The target is a DnaK suppressor protein-like N-terminal domain-containing protein from Gammaproteobacteria.

Target sequence: MTIDLQAKKAELLSKREELLNRLDAIKKDYANGLSADSEEQALQLENAEVLAEISRVTNEDLQKVTQAIERIEHELAQ

Starting nanobody sequence: DVQLQASGGGSVQAGGSLRLSCVASQNILTFRRLGWYRQVPGSQRERVALIYLDYIGYAGSVEGRFTISRDNAKNSIYLQMNNLKPEDSAVYYCRAINSGSYWGQGTQVTVSS

Predicted complex (target, then binder):
């Protein structure tokens, strides 16, 4: 029972790390202009829209994973 | 210099399947974003699927029917296209992005009703 919760927590912590790394990559890509040599205005706008959508989804997922970790930590403390 | 070689296009009846492949000339782990786009004459290229690090996303028009994947050992990305419809007919392009942006040659997909 407790070993199962520890394994689930480790899995969620790994997922949180992935999500945080993705947000950091998005921040760097915004700063560097990911599609620097795109000749089409539509492609430049599309790149910005992609990064914004991935960021939005990533923040939603990060909130869910953080809440799941908190619930497991609460269960383990009982 | 990065080269992308796309293949797997062809003609198929509606309801059929095709699998597109795209082989990169270098390690695909160096690209933060990989994707498939399509274009019909007279329209702008439309993104159909992408991989950004561990994130995978699809255009609504193909979600549930198309699957993007990669094989890092083969430096390849794939697009499995199931339940094809005539409106999926287009030239398909793979794309890879790191500090630069690179496009594969187009491969024609034609779906007849």
């Amino acid at each position: 029972m407790t070993i199962d919760l520890q394994a689930k927590k480790a899995e969620l912590l790994s997922k949180r790390e992935e999500l945080l790394n993705r947000l950091d990559a998005i921040k760097k890509d915004y700063a560097n202009g990911l599609s620097a040599d795109s000749e089409e205005q539509a492609l430049q706008l599309e790149n910005a829209e992609v990064l914004a959508e991935i960021s939005r989804v990533t923040n939603e997922d990060l909130q869910k994973v953080t809440q799941a970790i908190e619930r497991i930590e609460h269960e383990l403390a009982q | 210099d990065v080269q992308l070689q796309a293949s797997g296009g062809g003609s198929v009846q509606a309801g059929g399947s095709l699998r597109l492949s795209c082989v990169a000339s270098q390690n695909i782990l160096t690209f933060r974003r990989l994707g498939w786009y399509r274009q019909v004459p007279g329209s702008q290229r439309e993104r159909v699927a992408l991989i950004y690090l561990d994130y995978i996303g699809y255009a609504g028009s193909v979600e549930g029917r198309f699957t993007i994947s990669r094989d890092n050992a083969k430096n390849s990305i794939y697009l499995q296209m199931n339940n094809l419809k005539p409106e999926d007919s287009a030239v398909y392009y793979c794309r890879a992005i790191n500090s630069g942006s690179y496009w594969g040659q187009g491969t024609q997909v034609t779906v007849s009703s």

All structures and binding effects described here are computed, not measured.

## Mutant 1: Tyr52

The first mutation changes the binder's tyrosine 52 to histidine, in CDR2. The tyrosine lies against target Arg22, Ala25, Ile26, Leu51 and Ile54, and hydrogen-bonds to Asp29 and the backbone of Ala25 and Ile26. The mutant is a poorer predicted binder than the starting design. Histidine still reaches Asp29, Leu51 and Ile54, but its smaller ring probably cannot span the site.

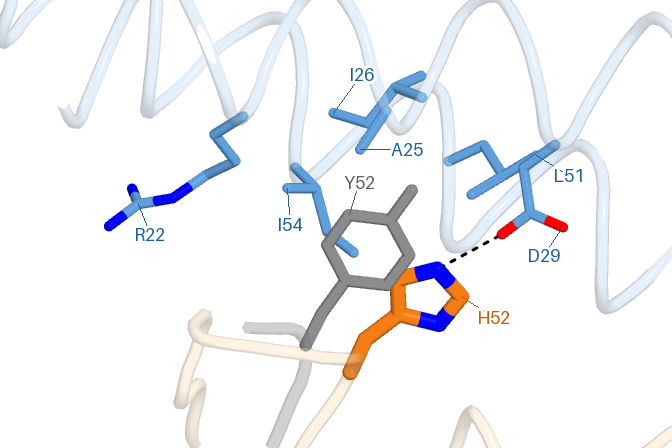
Tyrosine 52 (gray) to histidine (orange), with target residues including Asp29, Leu51 and Ile54 in blue. In every panel, a dashed line is a polar contact in that particular model; the text follows the consensus of the predictions, so the two can differ.

## Mutant 2: Tyr52

Changing tyrosine 52 to phenylalanine removes only the hydroxyl from that same site. The modelled interface deteriorates. The ring keeps its packing but makes no hydrogen bonds, suggesting that the hydroxyl matters. As with histidine, binder Arg33 also loses its salt bridge to target Glu46.

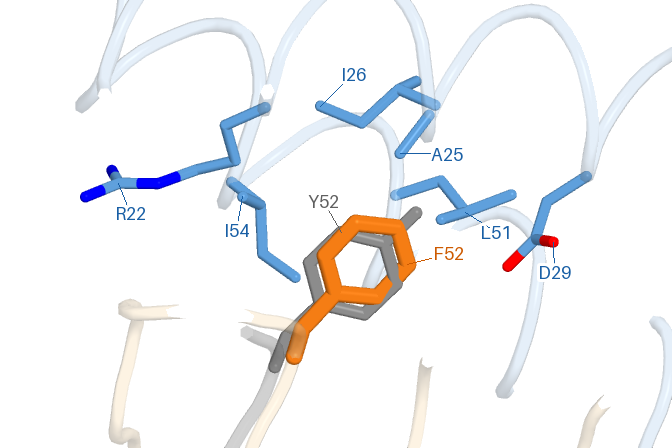
Tyrosine 52 to phenylalanine, near target Ala25, Ile26 and Asp29.

## Mutant 3: Tyr52

Mutating tyrosine 52 to proline replaces both the packed ring and its hydroxyl. The result is far inferior by the score. No reliable binding pose emerges; proline may both empty the site and distort the loop.

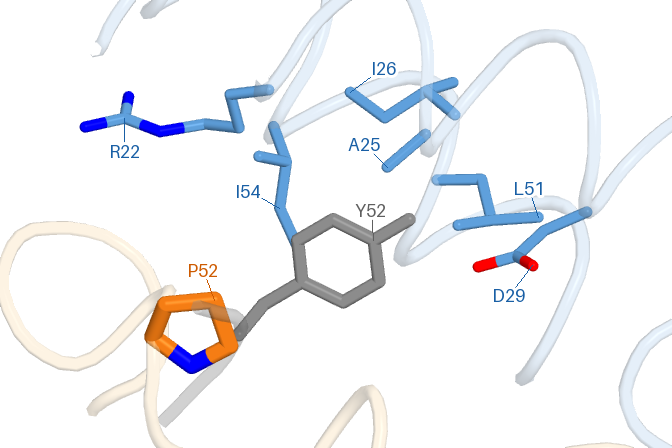
Tyrosine 52 to proline, overlaid on the earlier pose near target Ile26 and Asp29.

## Mutant 4: Asp54 and Tyr55

This mutant combines aspartate 54 to tyrosine with tyrosine 55 to histidine, both in CDR2. Asp54 forms a salt bridge with target Arg22 near the like-charged Glu18, while Tyr55 rests on target Arg22, Ile54 and Val57. The pair is expected to reduce affinity greatly. The complex cannot be modelled confidently, and neither mutation can be blamed alone.

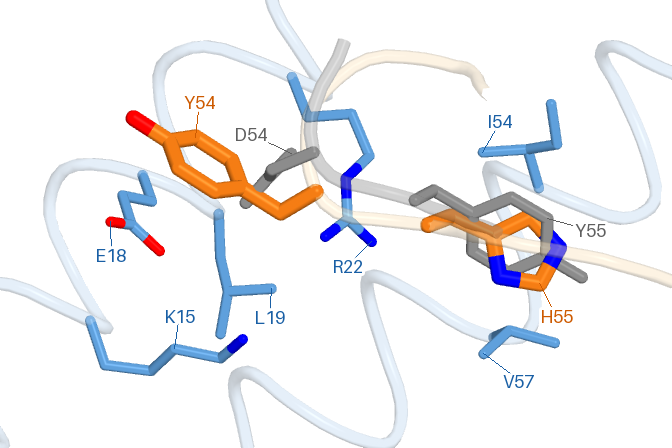
Aspartate 54 to tyrosine and tyrosine 55 to histidine, overlaid on the earlier pose near target Glu18, Arg22 and Ile54.

## Mutant 5: Tyr55

Changing tyrosine 55 to leuclike-sized aliphatic leucine takes the ring off target Arg22, Ile54 and Val57. This is a much poorer predicted binder, so the starting design remains the best so far. The pose is uncertain, but hydrophobicity alone seems insufficient here.

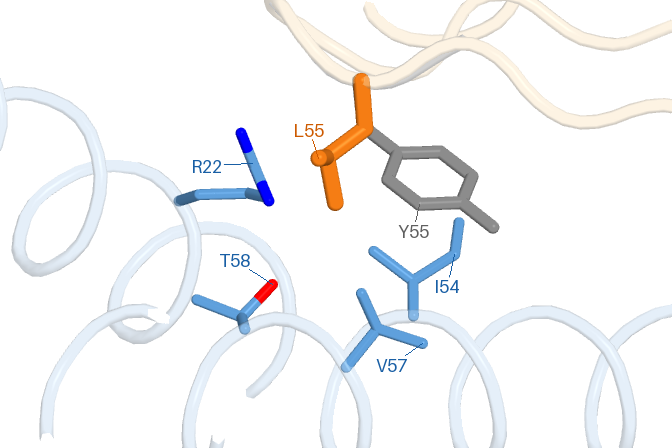
Tyrosine 55 to leucine, overlaid on the earlier pose near target Arg22, Ile54 and Val57.

## Mutant 6: Arg33 and Ser101

Arginine 33 to tryptophan, in CDR1, comes with serine 101 to threonine, in CDR3. Arg33 pairs with target Glu46, hydrogen-bonds to Asn47 and touches Val50; Ser101 only grazes target Ser35. The modelled interface improves, and both mutations are carried forward.

Trp33 covers target Leu34, Asn47, Val50 and Leu51, while Thr101 remains peripheral. Burying this largely hydrophobic patch plausibly outweighs the contacts that binder Arg33 and Tyr37 lose with Glu46, though the mutations are not tested separately.

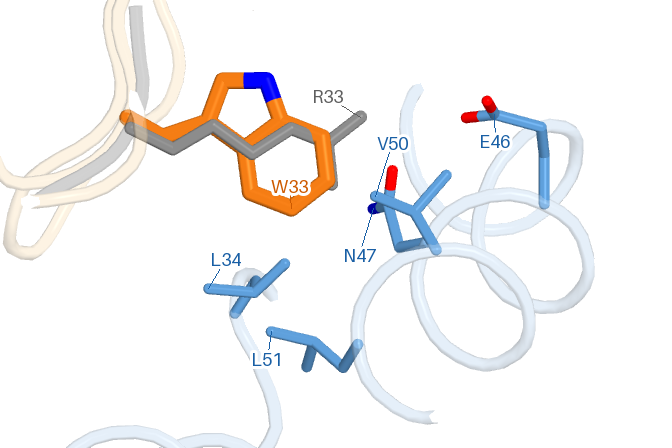
Arginine 33 to tryptophan, near target Leu34, Glu46, Val50 and Leu51.

## Mutant 7: Asp54

Mutating aspartate 54 to phenylalanine removes the charge beside target Glu18 and Arg22. Against the new best design so far, it is far inferior by the score. The ring meets target Arg22 and Ile54, but binder Tyr52 loses its Arg22 contact and its bonds to the target backbone. The added bulk probably displaces this neighbor.

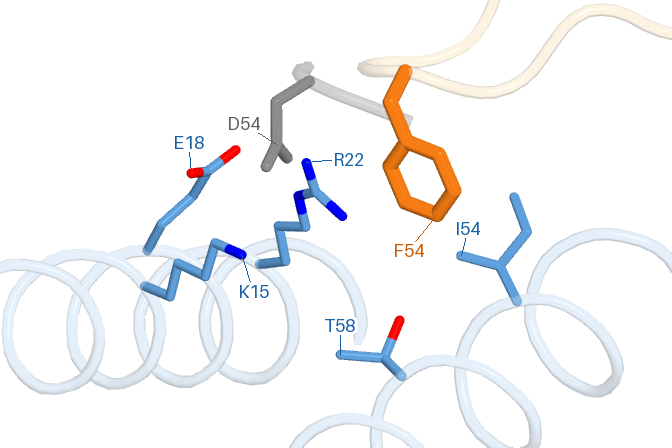
Aspartate 54 to phenylalanine, near target Glu18, Arg22 and Ile54.

## Mutant 8: Leu50

Leucine 50 to threonine alters a CDR2 residue that only brushes target Val50 and Ile54. The modelled interface deteriorates sharply. Threonine makes no lasting contact, and binder Tyr52, Asp54 and Tyr55 all lose interactions with target Arg22. The leucine may therefore hold the loop in place.

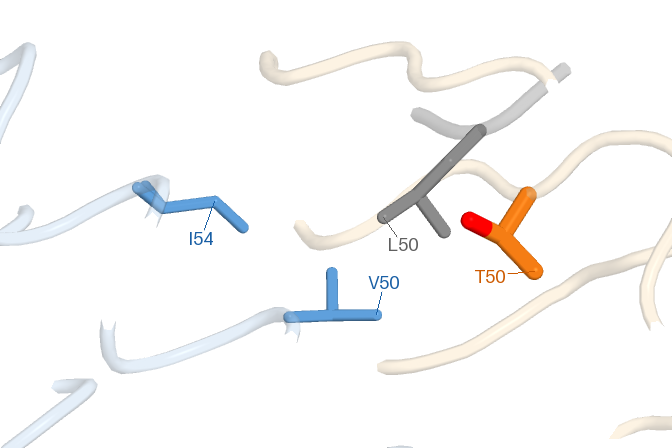
Leucine 50 to threonine, near target Val50 and Ile54.

## Mutant 9: Tyr52

Tyrosine 52 to phenylalanine returns, now alongside binder Trp33 and Thr101, with the tyrosine making its original contacts. The mutant is a much poorer predicted binder. Again the packing survives without the hydrogen bonds, strengthening the case for the hydroxyl.

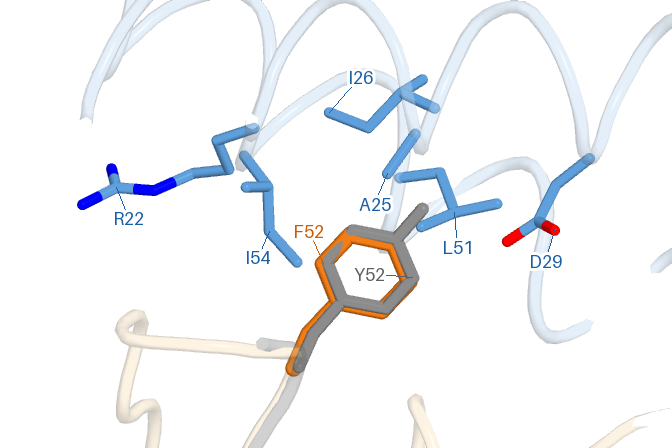
Tyrosine 52 to phenylalanine, near target Ala25, Ile26 and Asp29.

## Mutant 10: Gly100

Glycine 100 to arginine adds a side chain where CDR3 has no stable contact. It is expected to enhance affinity and is kept. Arg100 lies against target Asp37 and forms a salt bridge with it. Binder Arg95 now pairs with target Glu39, and binder Ser99 and Thr101 gain backbone hydrogen bonds with target Ala36 and Asp37, respectively. The positive charge seems to draw CDR3 onto this acidic loop.

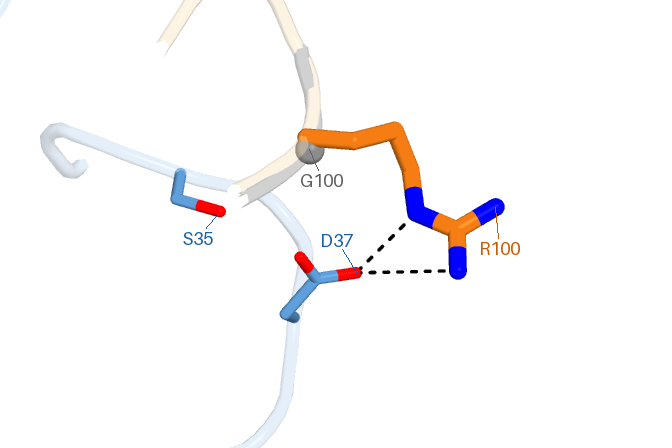
Glycine 100 to arginine, near target Ser35 and Asp37.

## Mutant 11: Arg32

Arginine 32 to serine shortens a CDR1 residue that forms a salt bridge with target Asp29 and hydrogen-bonds to the Leu34 backbone. The mutant is inferior by the score. Serine scarcely reaches either partner, probably lacking the length and charge to hold them.

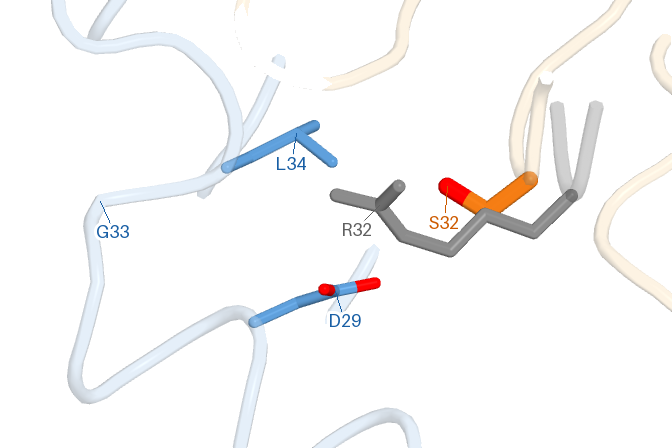
Arginine 32 to serine, near target Asp29 and Leu34.

## Mutant 12: Thr101

Threonine 101 to leucine replaces a residue that now hydrogen-bonds to target Ser35, Asp37 and Glu39. The modelled interface deteriorates badly. Leucine settles against target Leu43 instead, and binder Arg32 and Trp33 lose their hold on target Leu34. Without the hydroxyl, the surrounding polar network apparently loosens.

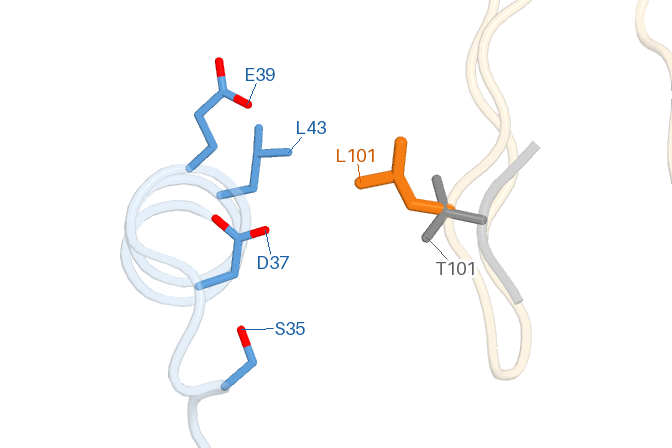
Threonine 101 to leucine, near target Ser35, Glu39 and Leu43.

## Mutant 13: Ser99

Serine 99 to proline changes a CDR3 residue whose backbone bonds to that of target Ala36. This is expected to reduce affinity. Proline only skims target Asn32, and the bond disappears, perhaps because proline lacks an amide hydrogen and restricts the loop's shape.

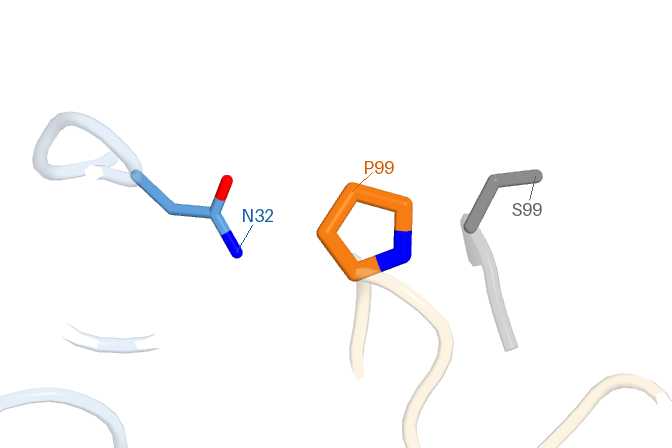
Serine 99 to proline, near target Asn32.

## Mutant 14: Arg95

Arginine 95 to histidine alters the CDR3 partner of target Glu39 and Asn47. The mutant is a poorer predicted binder. Histidine merely brushes target Leu43, and binder Arg100 lets go of target Asp37, suggesting that the long cationic side chain helps position CDR3.

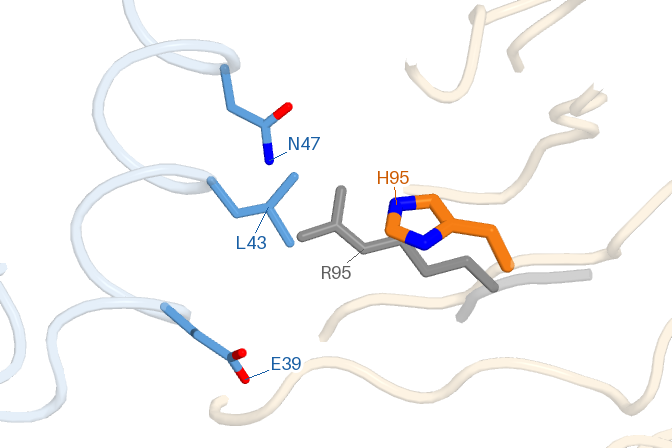
Arginine 95 to histidine, near target Glu39, Leu43 and Asn47.

## Mutant 15: Arg32 and Tyr55

Arginine 32 to tyrosine accompanies tyrosine 55 to threonine. The arginine holds target Asp29 and Leu34, and the original tyrosine covers target Arg22 and Ile54. The combination is far inferior by the score. With no dependable pose, contacts cannot explain the loss, although other substitutions at each position also fare poorly.

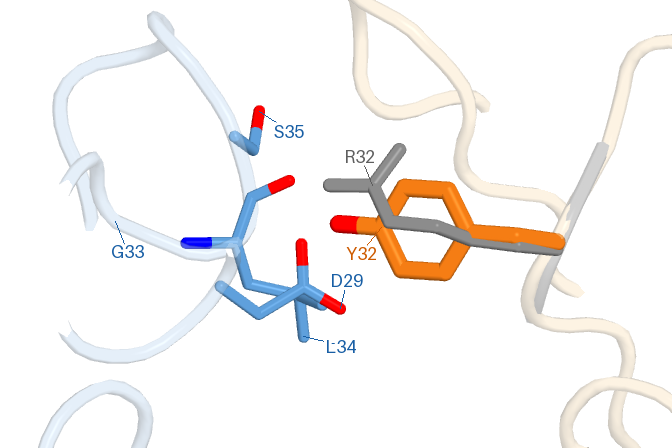
Arginine 32 to tyrosine, overlaid on the earlier pose near target Asp29 and Leu34.

## Mutant 16: Tyr55 and Arg95

Tyrosine 55 to methionine and arginine 95 to glutamate change the partners of target Arg22 and Ile54, and of target Glu39 and Asn47, respectively. The modelled interface deteriorates greatly. Methionine keeps the tyrosine's packing partners, but Glu95 makes only a glancing contact with Asn47. Reversing a charge near the acidic loop is a plausible cause, though methionine may contribute.

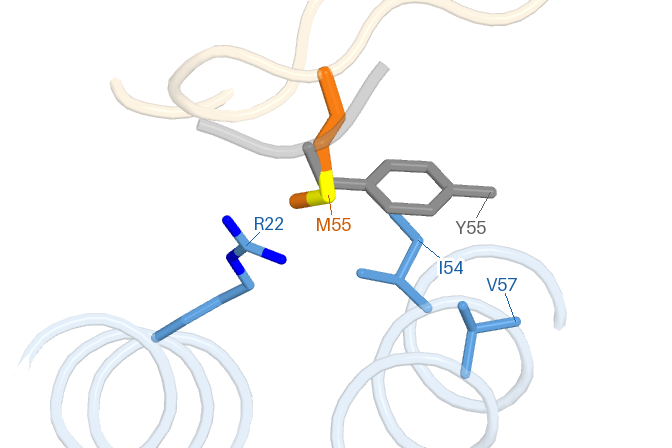
Tyrosine 55 to methionine, near target Arg22 and Ile54.

## Mutant 17: Asp54

Aspartate 54 to glycine removes the side chain that pairs with target Arg22 close to Glu18. The mutant is superior by the score and becomes the best design so far. Glycine hardly contacts either residue, but the backbone of binder Leu53 now bonds to Arg22, and binder Tyr55 regains target Val57. Relieving repulsion without adding bulk probably lets CDR2 sit more snugly.

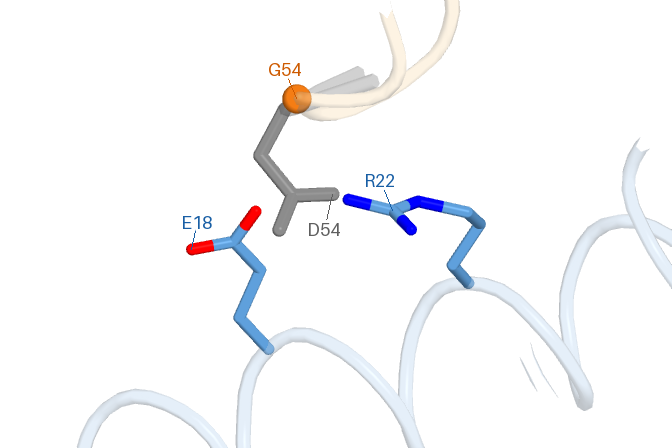
Aspartate 54 to glycine, near target Glu18 and Arg22.

## Mutant 18: Gly54 and Thr101

Glycine 54 to leucine comes with threonine 101 to valine. The glycine grazes target Glu18 and Arg22, while the threonine bonds to target Ser35, Asp37 and Glu39. This is a much poorer predicted binder, with no trustworthy pose. Crowding at 54 and hydroxyl loss at 101 both fit earlier results, but cannot be separated here.

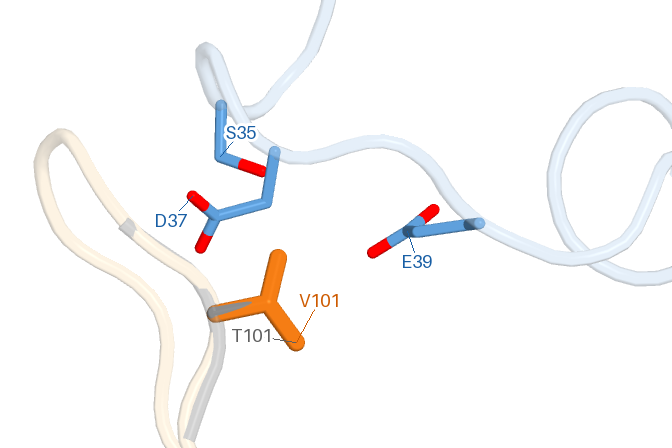
Threonine 101 to valine, overlaid on the earlier pose near target Ser35, Asp37 and Glu39.

## Mutant 19: Ile97

Isoleucine 97 to serine changes a CDR3 residue resting on target Leu34. The modelled interface deteriorates. Serine finds no steady partner, and binder Arg32 and Trp33 also lose contacts with Leu34, suggesting that isoleucine supports a small cluster around it.

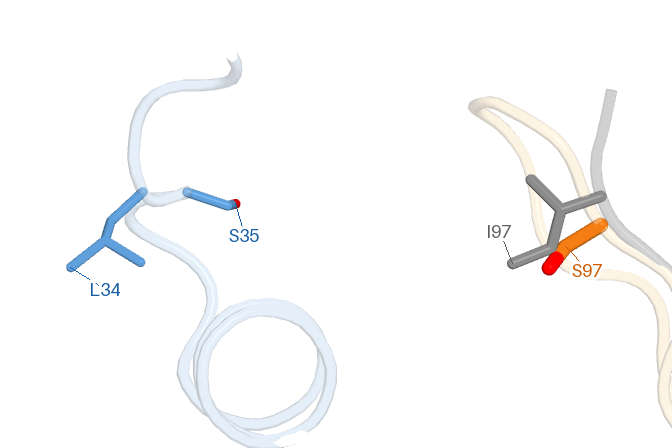
Isoleucine 97 to serine, near target Leu34 and Ser35.

## What the predictions favor

The best design overall is mutant 17, a far better predicted binder than the start, with a confidently modelled interface. It carries arginine 33 to tryptophan, aspartate 54 to glycine, glycine 100 to arginine and serine 101 to threonine.

Final sequence: DVQLQASGGGSVQAGGSLRLSCVASQNILTFRWLGWYRQVPGSQRERVALIYLGYIGYAGSVEGRFTISRDNAKNSIYLQMNNLKPEDSAVYYCRAINSRTYWGQGTQVTVSS

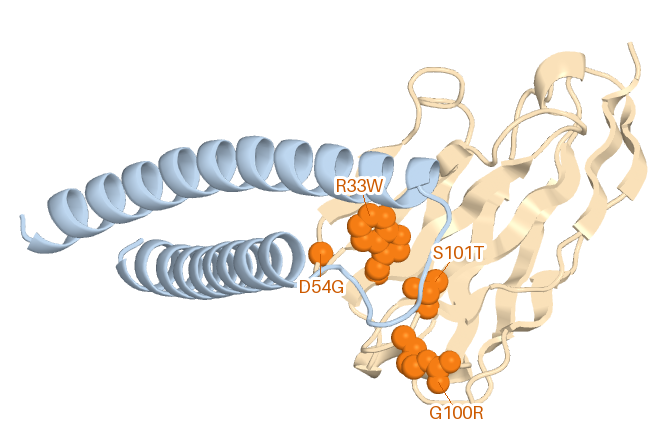
The final complex, with the target pale blue, the binder pale orange and the mutated side chains as orange spheres.

Against the target's helices, the predictions favor a binder with tyrosine at 52 for packing and hydrogen bonding, another tyrosine at 55, a supporting leucine at 50 and a tiny, uncharged residue at 54. Hydrophobic side chains, Trp33 and Ile97, suit the patch around target Leu34. Arginines at binder positions 32, 95 and 100 complement target Asp29, Glu39 and Asp37, while binder Thr101 and the Ser99 backbone supply hydrogen bonds to the target's loop.

The predictions disfavor bulk at binder position 54, proline at 52 or 99, loss of the hydroxyl at 52 or 101, small polar residues at 50 or 97, and removal of the arginine at 32 or 95.